Mutating a nanobody against a SiaC family protein

The target is a SiaC family regulatory phosphoprotein domain-containing protein from Crocinitomicaceae, possibly a single domain of it.

Target sequence: MSVNIEASIKTPAINMSETDGSISIKGISIPEDPHEFYGPLIQAISEYKTTPAERTALNLHLEYFNTSSTLIIRNLIKELHGIKTKTELVVNWFFESDDEDMKEAGEEFALLFADIKFNVTPVDSFA

Starting nanobody, numbered sequentially along its chain: QVQLQESGGGLVQAGGSLRLSCAGSGRFSDLRLTAWFRQAPGKEREFVSSITRSEGIKVYRDSVKGRFTIARDNAANAVYLQMNSLKPEDTAVYYCAAMGYNFRFDYWGQGTQVTVSS

The predicted pose of the binder on its target:
Amino acid sequence: MSVNIEASIKTPAINMSETDGSISIKGISIPEDPHEFYGPLIQAISEYKTTPAERTALNLHLEYFNTSSTLIIRNLIKELHGIKTKTELVVNWFFESDDEDMKEAGEEFALLFADIKFNVTPVDSFA
Amino acid sequence: QVQLQESGGGLVQAGGSLRLSCAGSGRFSDLRLTAWFRQAPGKEREFVSSITRSEGIKVYRDSVKGRFTIARDNAANAVYLQMNSLKPEDTAVYYCAAMGYNFRFDYWGQGTQVTVSS
Repeated sequence: MSVNIEASIKTPAINMSETDGSISIKGISIPEDPHEFYGPLIQAISEYKTTPAERTALNLHLEYFNTSSTLIIRNLIKELHGIKTKTELVVNWFFESDDEDMKEAGEEFALLFADIKFNVTPVDSFA
Repeated sequence: QVQLQESGGGLVQAGGSLRLSCAGSGRFSDLRLTAWFRQAPGKEREFVSSITRSEGIKVYRDSVKGRFTIARDNAANAVYLQMNSLKPEDTAVYYCAAMGYNFRFDYWGQGTQVTVSS
């Protein structure tokens, strides 16, 4: 199963491939209804956990996100953490080099999930 | 309280088409994600397709993508699955399910049988 959602002004692009064990969330996350927007991804992760790929990567390129998105992102990482014995799990938190707030957010998430591989990585631009 | 009732199953020849309907009642209009699952005899239940209430996000199992189309009619509180180019491996009981506020599928219909003969 795969999930492919194009970005909008208020919502990020989402690309998930169960075959590749890859989940990508990229852009701005201020959905009007966060439960509705993230429901399909959460459902796909729940099914993925039953038979995960050997390696799993969650890649986050967030330009901005609100409080309700923070809670959902934390829950997504927590769901994947639950299968860390079944898959080689990595979380990659990317931030644009001049975005100190996003760097700090990534570091806070990394502390919450210190027992998984969690990289906080600068890039020049998300493009 | 949410109740779901499937209809539209039946016997069809390979290459044929069927349209499944899921009628929702009670607080169904409050729920944001509705999905079709299916279960063949002796196999685990598997995801087929889902649709969100308002933003039009549709997800398909890879084996049905391009053949099945999910749609929603909010005035009728109904979700549909148009199944084209049916294959014998599509034979299963098809279930309508809706996601509760806990992000789990807590609401299920009783199922409708689809049988595809060669």

All structures and binding outcomes here are computed predictions, with no measurements behind them.

The first design puts methionine in place of Ser50, a binder CDR2 residue that only grazes the target's Gln43. From what the model says, this likely diminishes binding. No reliable pose emerges, so the cause is unclear, and the starting sequence remains the working design.

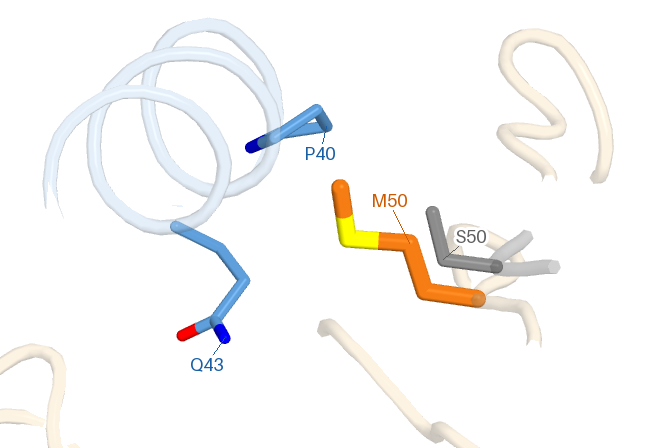
Methionine in place of Ser50 near Pro40 and Gln43, with the old side chain gray, the new one orange and target residues blue. Only one of the repeated predictions is pictured each time, with dashes for its possible hydrogen bonds; the text goes by what most predictions agree on, which may be fewer bonds.

Next comes tryptophan in place of the binder's Leu33, which reaches from CDR1 to rest on Pro40 in a target helix. The variant's predicted grip is far looser than before. Its pose is uncertain, but the large, rigid indole may not fit where leucine does. Leu33 stays.

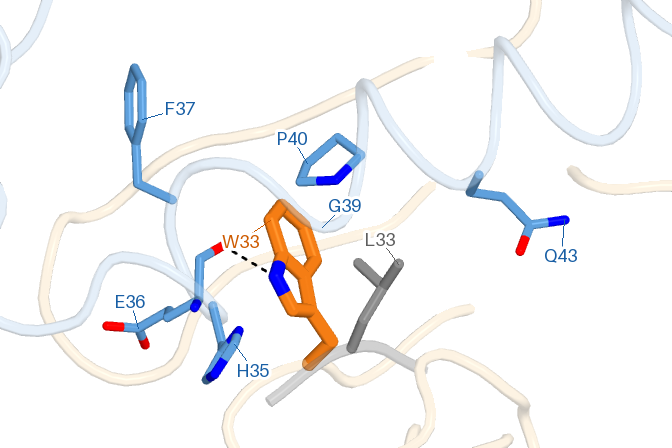
Tryptophan in place of Leu33, with target residues His35, Glu36, Phe37, Gly39, Pro40 and Gln43.

In CDR3, tyrosine goes in place of Gly100, whose backbone hydrogen bonds to the target's His35. With this mutation applied, binding is presumably much reduced, and it is dropped. The model finds no convincing pose. Glycine allows backbone angles that other residues resist, and the loop may need that freedom.

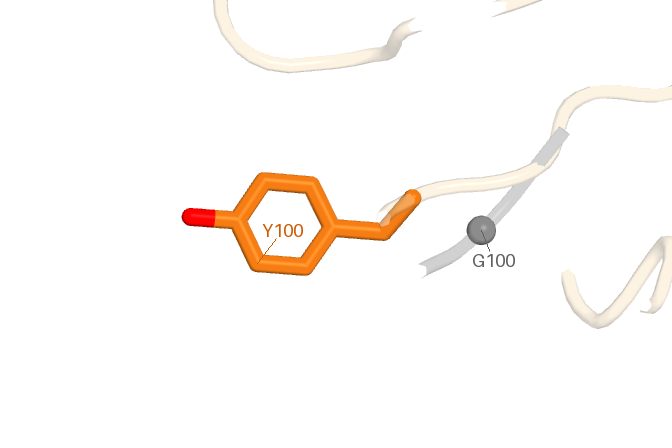
Tyrosine in place of Gly100, with no target residue near enough to draw.

Another design has proline in place of Val59, a CDR2 residue lying against the target's Met1 and Val3. This binder is expected to stick far worse than the working design. No dependable pose results. Proline restricts the backbone and lacks an amide hydrogen, so it may distort this stretch of the nanobody. Val59 is retained.

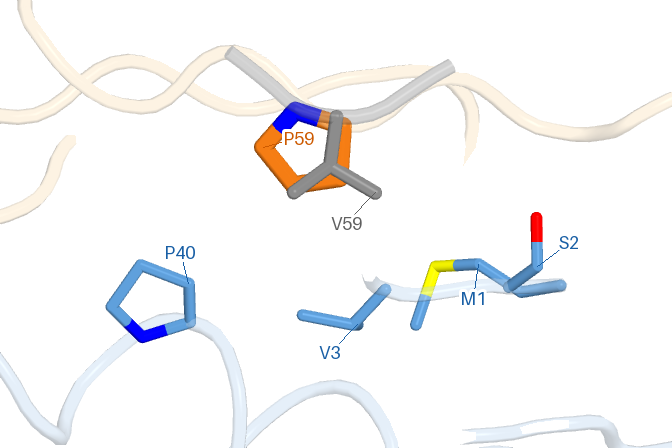
Proline in place of Val59, beside the target's Met1, Ser2, Val3 and Pro40.

Back in CDR1, leucine goes in place of Arg32, which touches the target's Asp33 and Glu36 and forms a salt bridge with the former. In predicted binding, the advantage goes to the variant, which becomes the working design. Leu32 packs against the target's His35 and Glu36. In CDR3, Met99 and Gly100 lose their contacts with His35, while Tyr101 gains a hydrogen bond to Asp33. An exposed salt bridge often contributes little because water competes for both charges, so nonpolar packing and the new bond plausibly outweigh the losses.

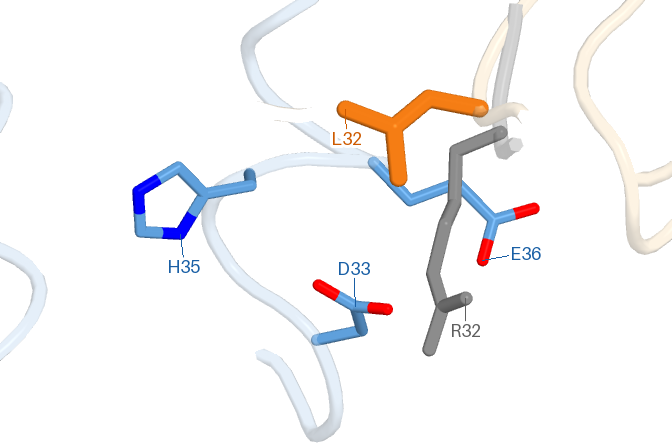
Leucine in place of Arg32, with the target's Asp33, His35 and Glu36.

The following design tries valine in place of the binder's Tyr101, which bonds to the target's Asp33 and leans on His35. The model suggests that this weakens binding. Valine still touches His35 but has no hydroxyl to offer Asp33, which probably accounts for the loss. Tyrosine stays.

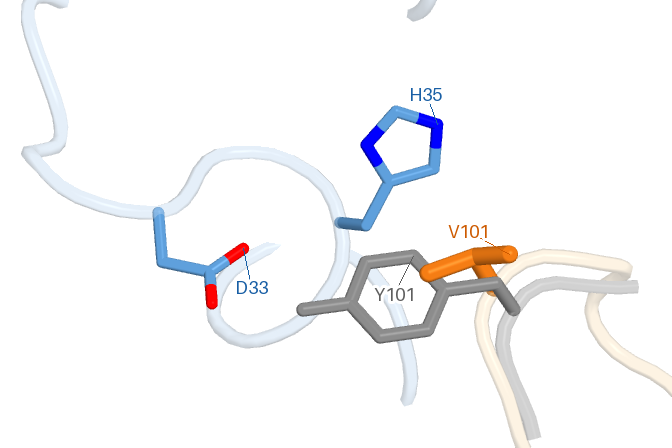
Valine in place of Tyr101, near the target's Asp33 and His35.

Methionine in place of Ser50 is now tested alongside Leu32, where the serine makes no lasting target contact. The modelled grip is tighter than before, and Met50 joins the working design. It reaches the target's Pro40 and Gln43, and the binder's Leu33 gains contact with Gly39. The flexible nonpolar chain seems to fill space against the helix. Only position 32 separates this design from the first, so the benefit apparently depends on how Leu32 seats the binder. A mutation's value can change with its background.

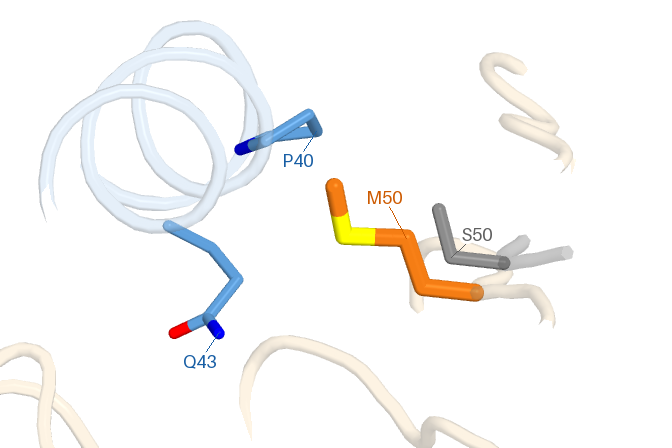
Methionine in place of Ser50, facing the target's Pro40 and Gln43.

With Met50 present, valine again goes in place of Tyr101, which still contacts the target's Asp33 and His35. Binding is presumably reduced, so the working design is unchanged. Valine makes no bond to Asp33 and now hardly reaches His35, suggesting that it is too short and nonpolar in either background.

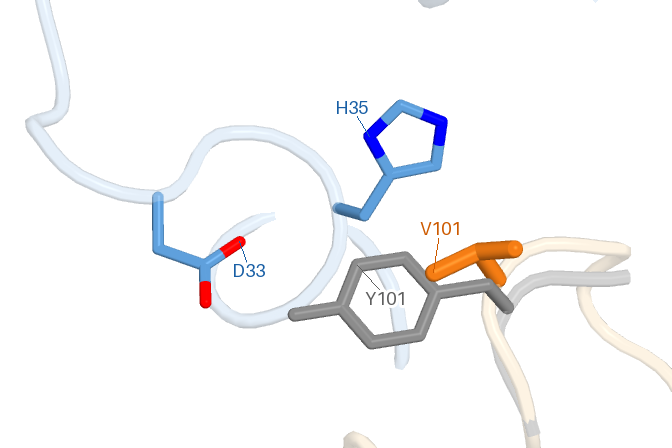
Valine in place of Tyr101 in the Met50 binder, with the target's Asp33 and His35.

The next design has phenylalanine in place of the binder's Leu33, now resting on the target's Gly39 and Pro40. It is predicted to stick much less well than the working design and is set aside. Its pose cannot be trusted, but with tryptophan faring similarly, this spot appears too cramped for an aromatic ring.

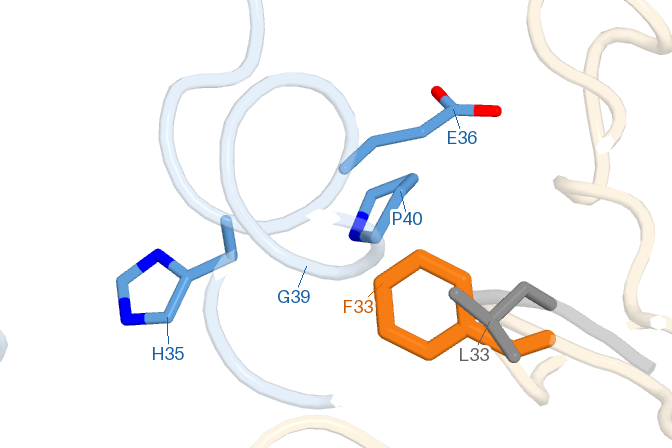
Phenylalanine in place of Leu33, near the target's His35, Glu36, Gly39 and Pro40.

In CDR2, histidine goes in place of Thr52, which sits against the target's Glu36 and Pro40. The computed comparison strongly favors the working design. The variant has no well-defined pose, perhaps because its ring crowds a place where compact threonine lies close to the helix.

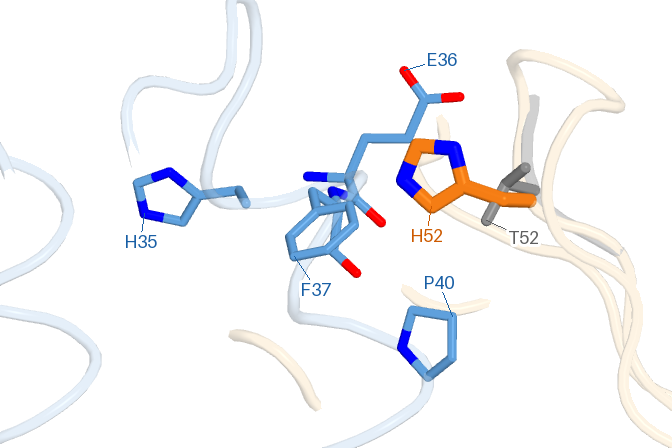
Histidine in place of Thr52, laid onto the earlier pose, with the target's His35, Glu36, Phe37 and Pro40.

Another mutation puts phenylalanine in place of Tyr101, the binder's partner for the target's Asp33 and His35. According to the model, this likely diminishes binding greatly, and tyrosine is kept. The ring still packs on His35, but the Asp33 bond is gone. Since only the hydroxyl is removed, that group appears important. The contacts do not explain why phenylalanine costs more than valine.

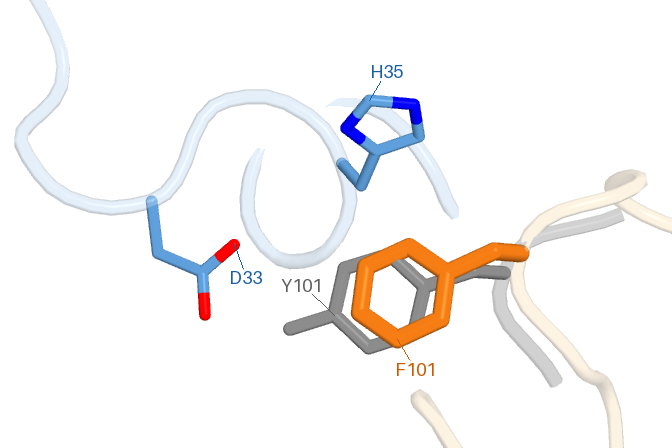
Phenylalanine in place of Tyr101, beside the target's Asp33 and His35.

Serine then goes in place of the binder's Val59, which covers the target's Met1 and Val3. The predicted grip is much looser than before, so valine stays. Serine merely brushes Met1 and Ser2, and the target's Gln43 loses contact with the binder's Met50 while gaining one with Met99. A small polar group probably leaves this hydrophobic patch poorly covered and lets the binder shift.

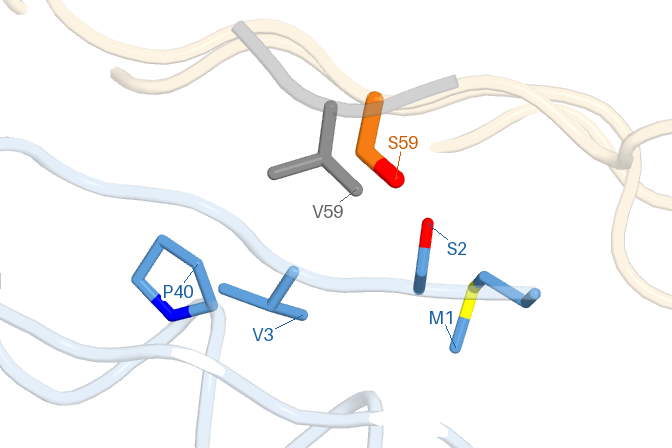
Serine in place of Val59, with the target's Met1, Ser2, Val3 and Pro40.

The next design carries leucine in place of Glu55, a CDR2 residue with no consistent target contact. With this mutation applied, binding is presumably enhanced, and the variant becomes the working design. Leu55 packs against the target's Glu36 and Phe37, and its backbone hydrogen bonds to Glu36. Removing a negative charge near Glu36 may ease repulsion, while leucine supplies a nonpolar partner for the phenyl ring.

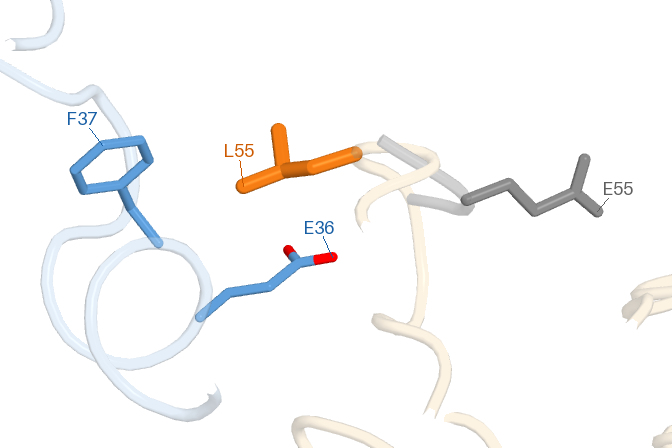
Leucine in place of Glu55, with the old binder laid onto the new pose, near the target's Glu36 and Phe37.

In CDR3, methionine goes in place of Phe103, which touches the target's His35, Gly39, Ile42 and Ile72. This binder is expected to stick less well than the working design. Methionine retains only His35, so the broad ring seems better suited to spanning these helical residues. Phe103 remains.

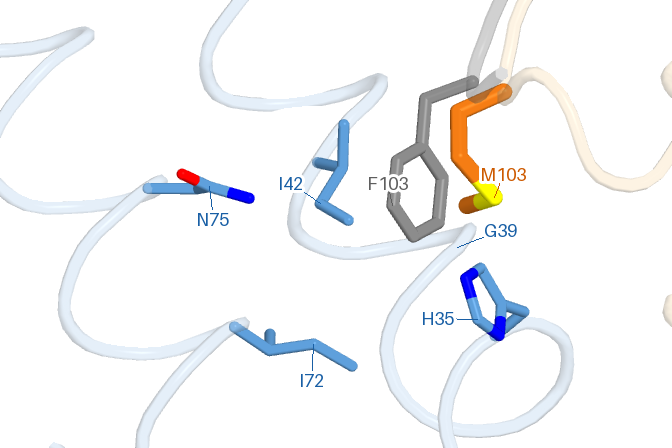
Methionine in place of Phe103, with the target's His35, Gly39, Ile42, Ile72 and Asn75.

Histidine is then tried in place of the binder's Leu32, which lies against the target's His35 and Glu36. Predicted binding favors the working design by a wide margin. Histidine touches the same residues, but the binder's Tyr101 loses its bond and packing with Asp33, gaining a backbone hydrogen bond to His35 instead. As with arginine here, the Tyr101 bond to Asp33 is absent, suggesting that leucine helps partly by accommodating that tyrosine.

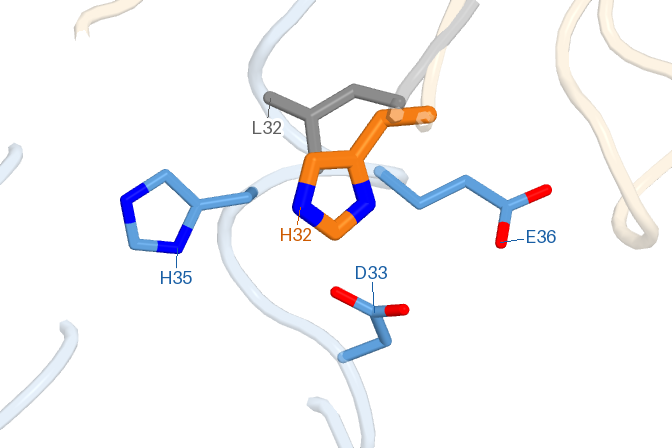
Histidine in place of Leu32, near the target's Asp33, His35 and Glu36.

Another design puts glycine in place of the binder's Leu55, which contacts the target's Glu36 and Phe37. From what the model says, this likely diminishes binding, so leucine stays. Glycine holds no steady contact, not even the backbone bond. Since it is also uncharged, leucine's benefit probably involves packing and loop positioning beyond the removal of glutamate's charge.

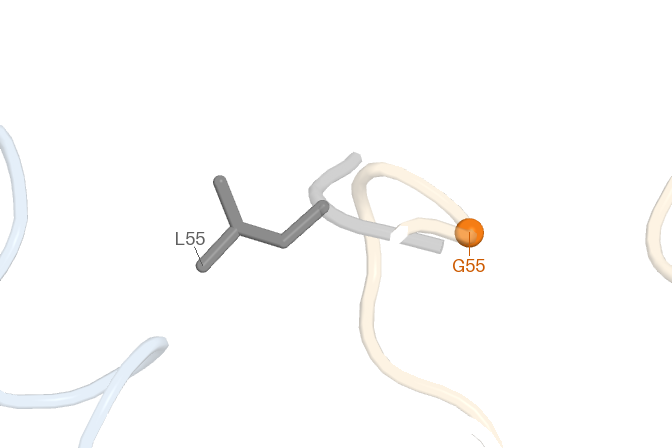
Glycine in place of Leu55, with the old binder laid onto the new pose and no target residue near enough to draw.

Threonine goes in place of Arg53, a CDR2 residue with salt bridges to the target's Asp33 and Glu36 and a backbone hydrogen bond to Glu36. The modelled grip is about as tight as before, and the working design keeps arginine. Threonine preserves the backbone bond, but the salt bridges disappear, as does a hydrogen bond from the binder's Ser54 to Glu36. These interactions apparently add little on balance.

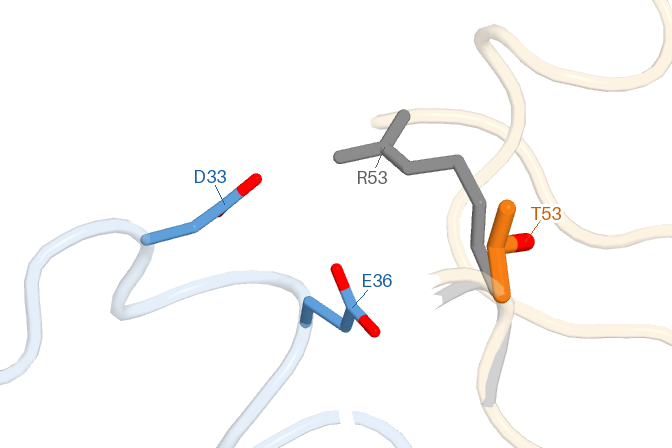
Threonine in place of Arg53, beside the target's Asp33 and Glu36.

The best design overall carries leucine in place of Arg32, methionine in place of Ser50 and leucine in place of Glu55. It is predicted to bind far better than the starting nanobody, with a confidently modelled interface.

Final sequence: QVQLQESGGGLVQAGGSLRLSCAGSGRFSDLLLTAWFRQAPGKEREFVSMITRSLGIKVYRDSVKGRFTIARDNAANAVYLQMNSLKPEDTAVYYCAAMGYNFRFDYWGQGTQVTVSS

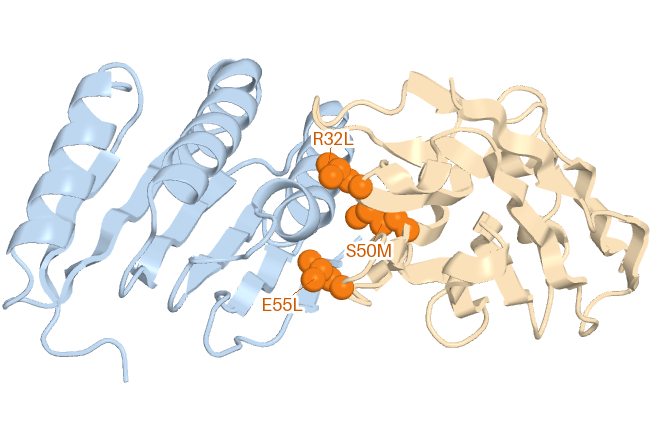
The final complex, with the target pale blue, the binder pale orange and side chains that differ from the start as orange spheres.

Against this target, the predictions favor close nonpolar packing along the helical stretch from His35 to Gln43. On the binder, that means leucine at 32, 33 and 55, a compact threonine at 52, phenylalanine at 103, and methionine at 50 once Leu32 is present. Valine at 59 covers the target's Met1 and Val3. Among polar contacts, the hydrogen bond from the binder's Tyr101 to the target's Asp33 has the strongest support. The CDR2 backbone also bonds to Glu36, while the salt bridges from positions 32 and 53 appear dispensable.

The predictions disfavor aromatic rings at binder positions 33 and 52, histidine at 32, proline or serine at 59, glutamate or glycine at 55, tyrosine at 100, methionine at 103, and loss of the hydroxyl at 101. They favor nonpolar side chains sized to the available space, with that tyrosine bond left intact.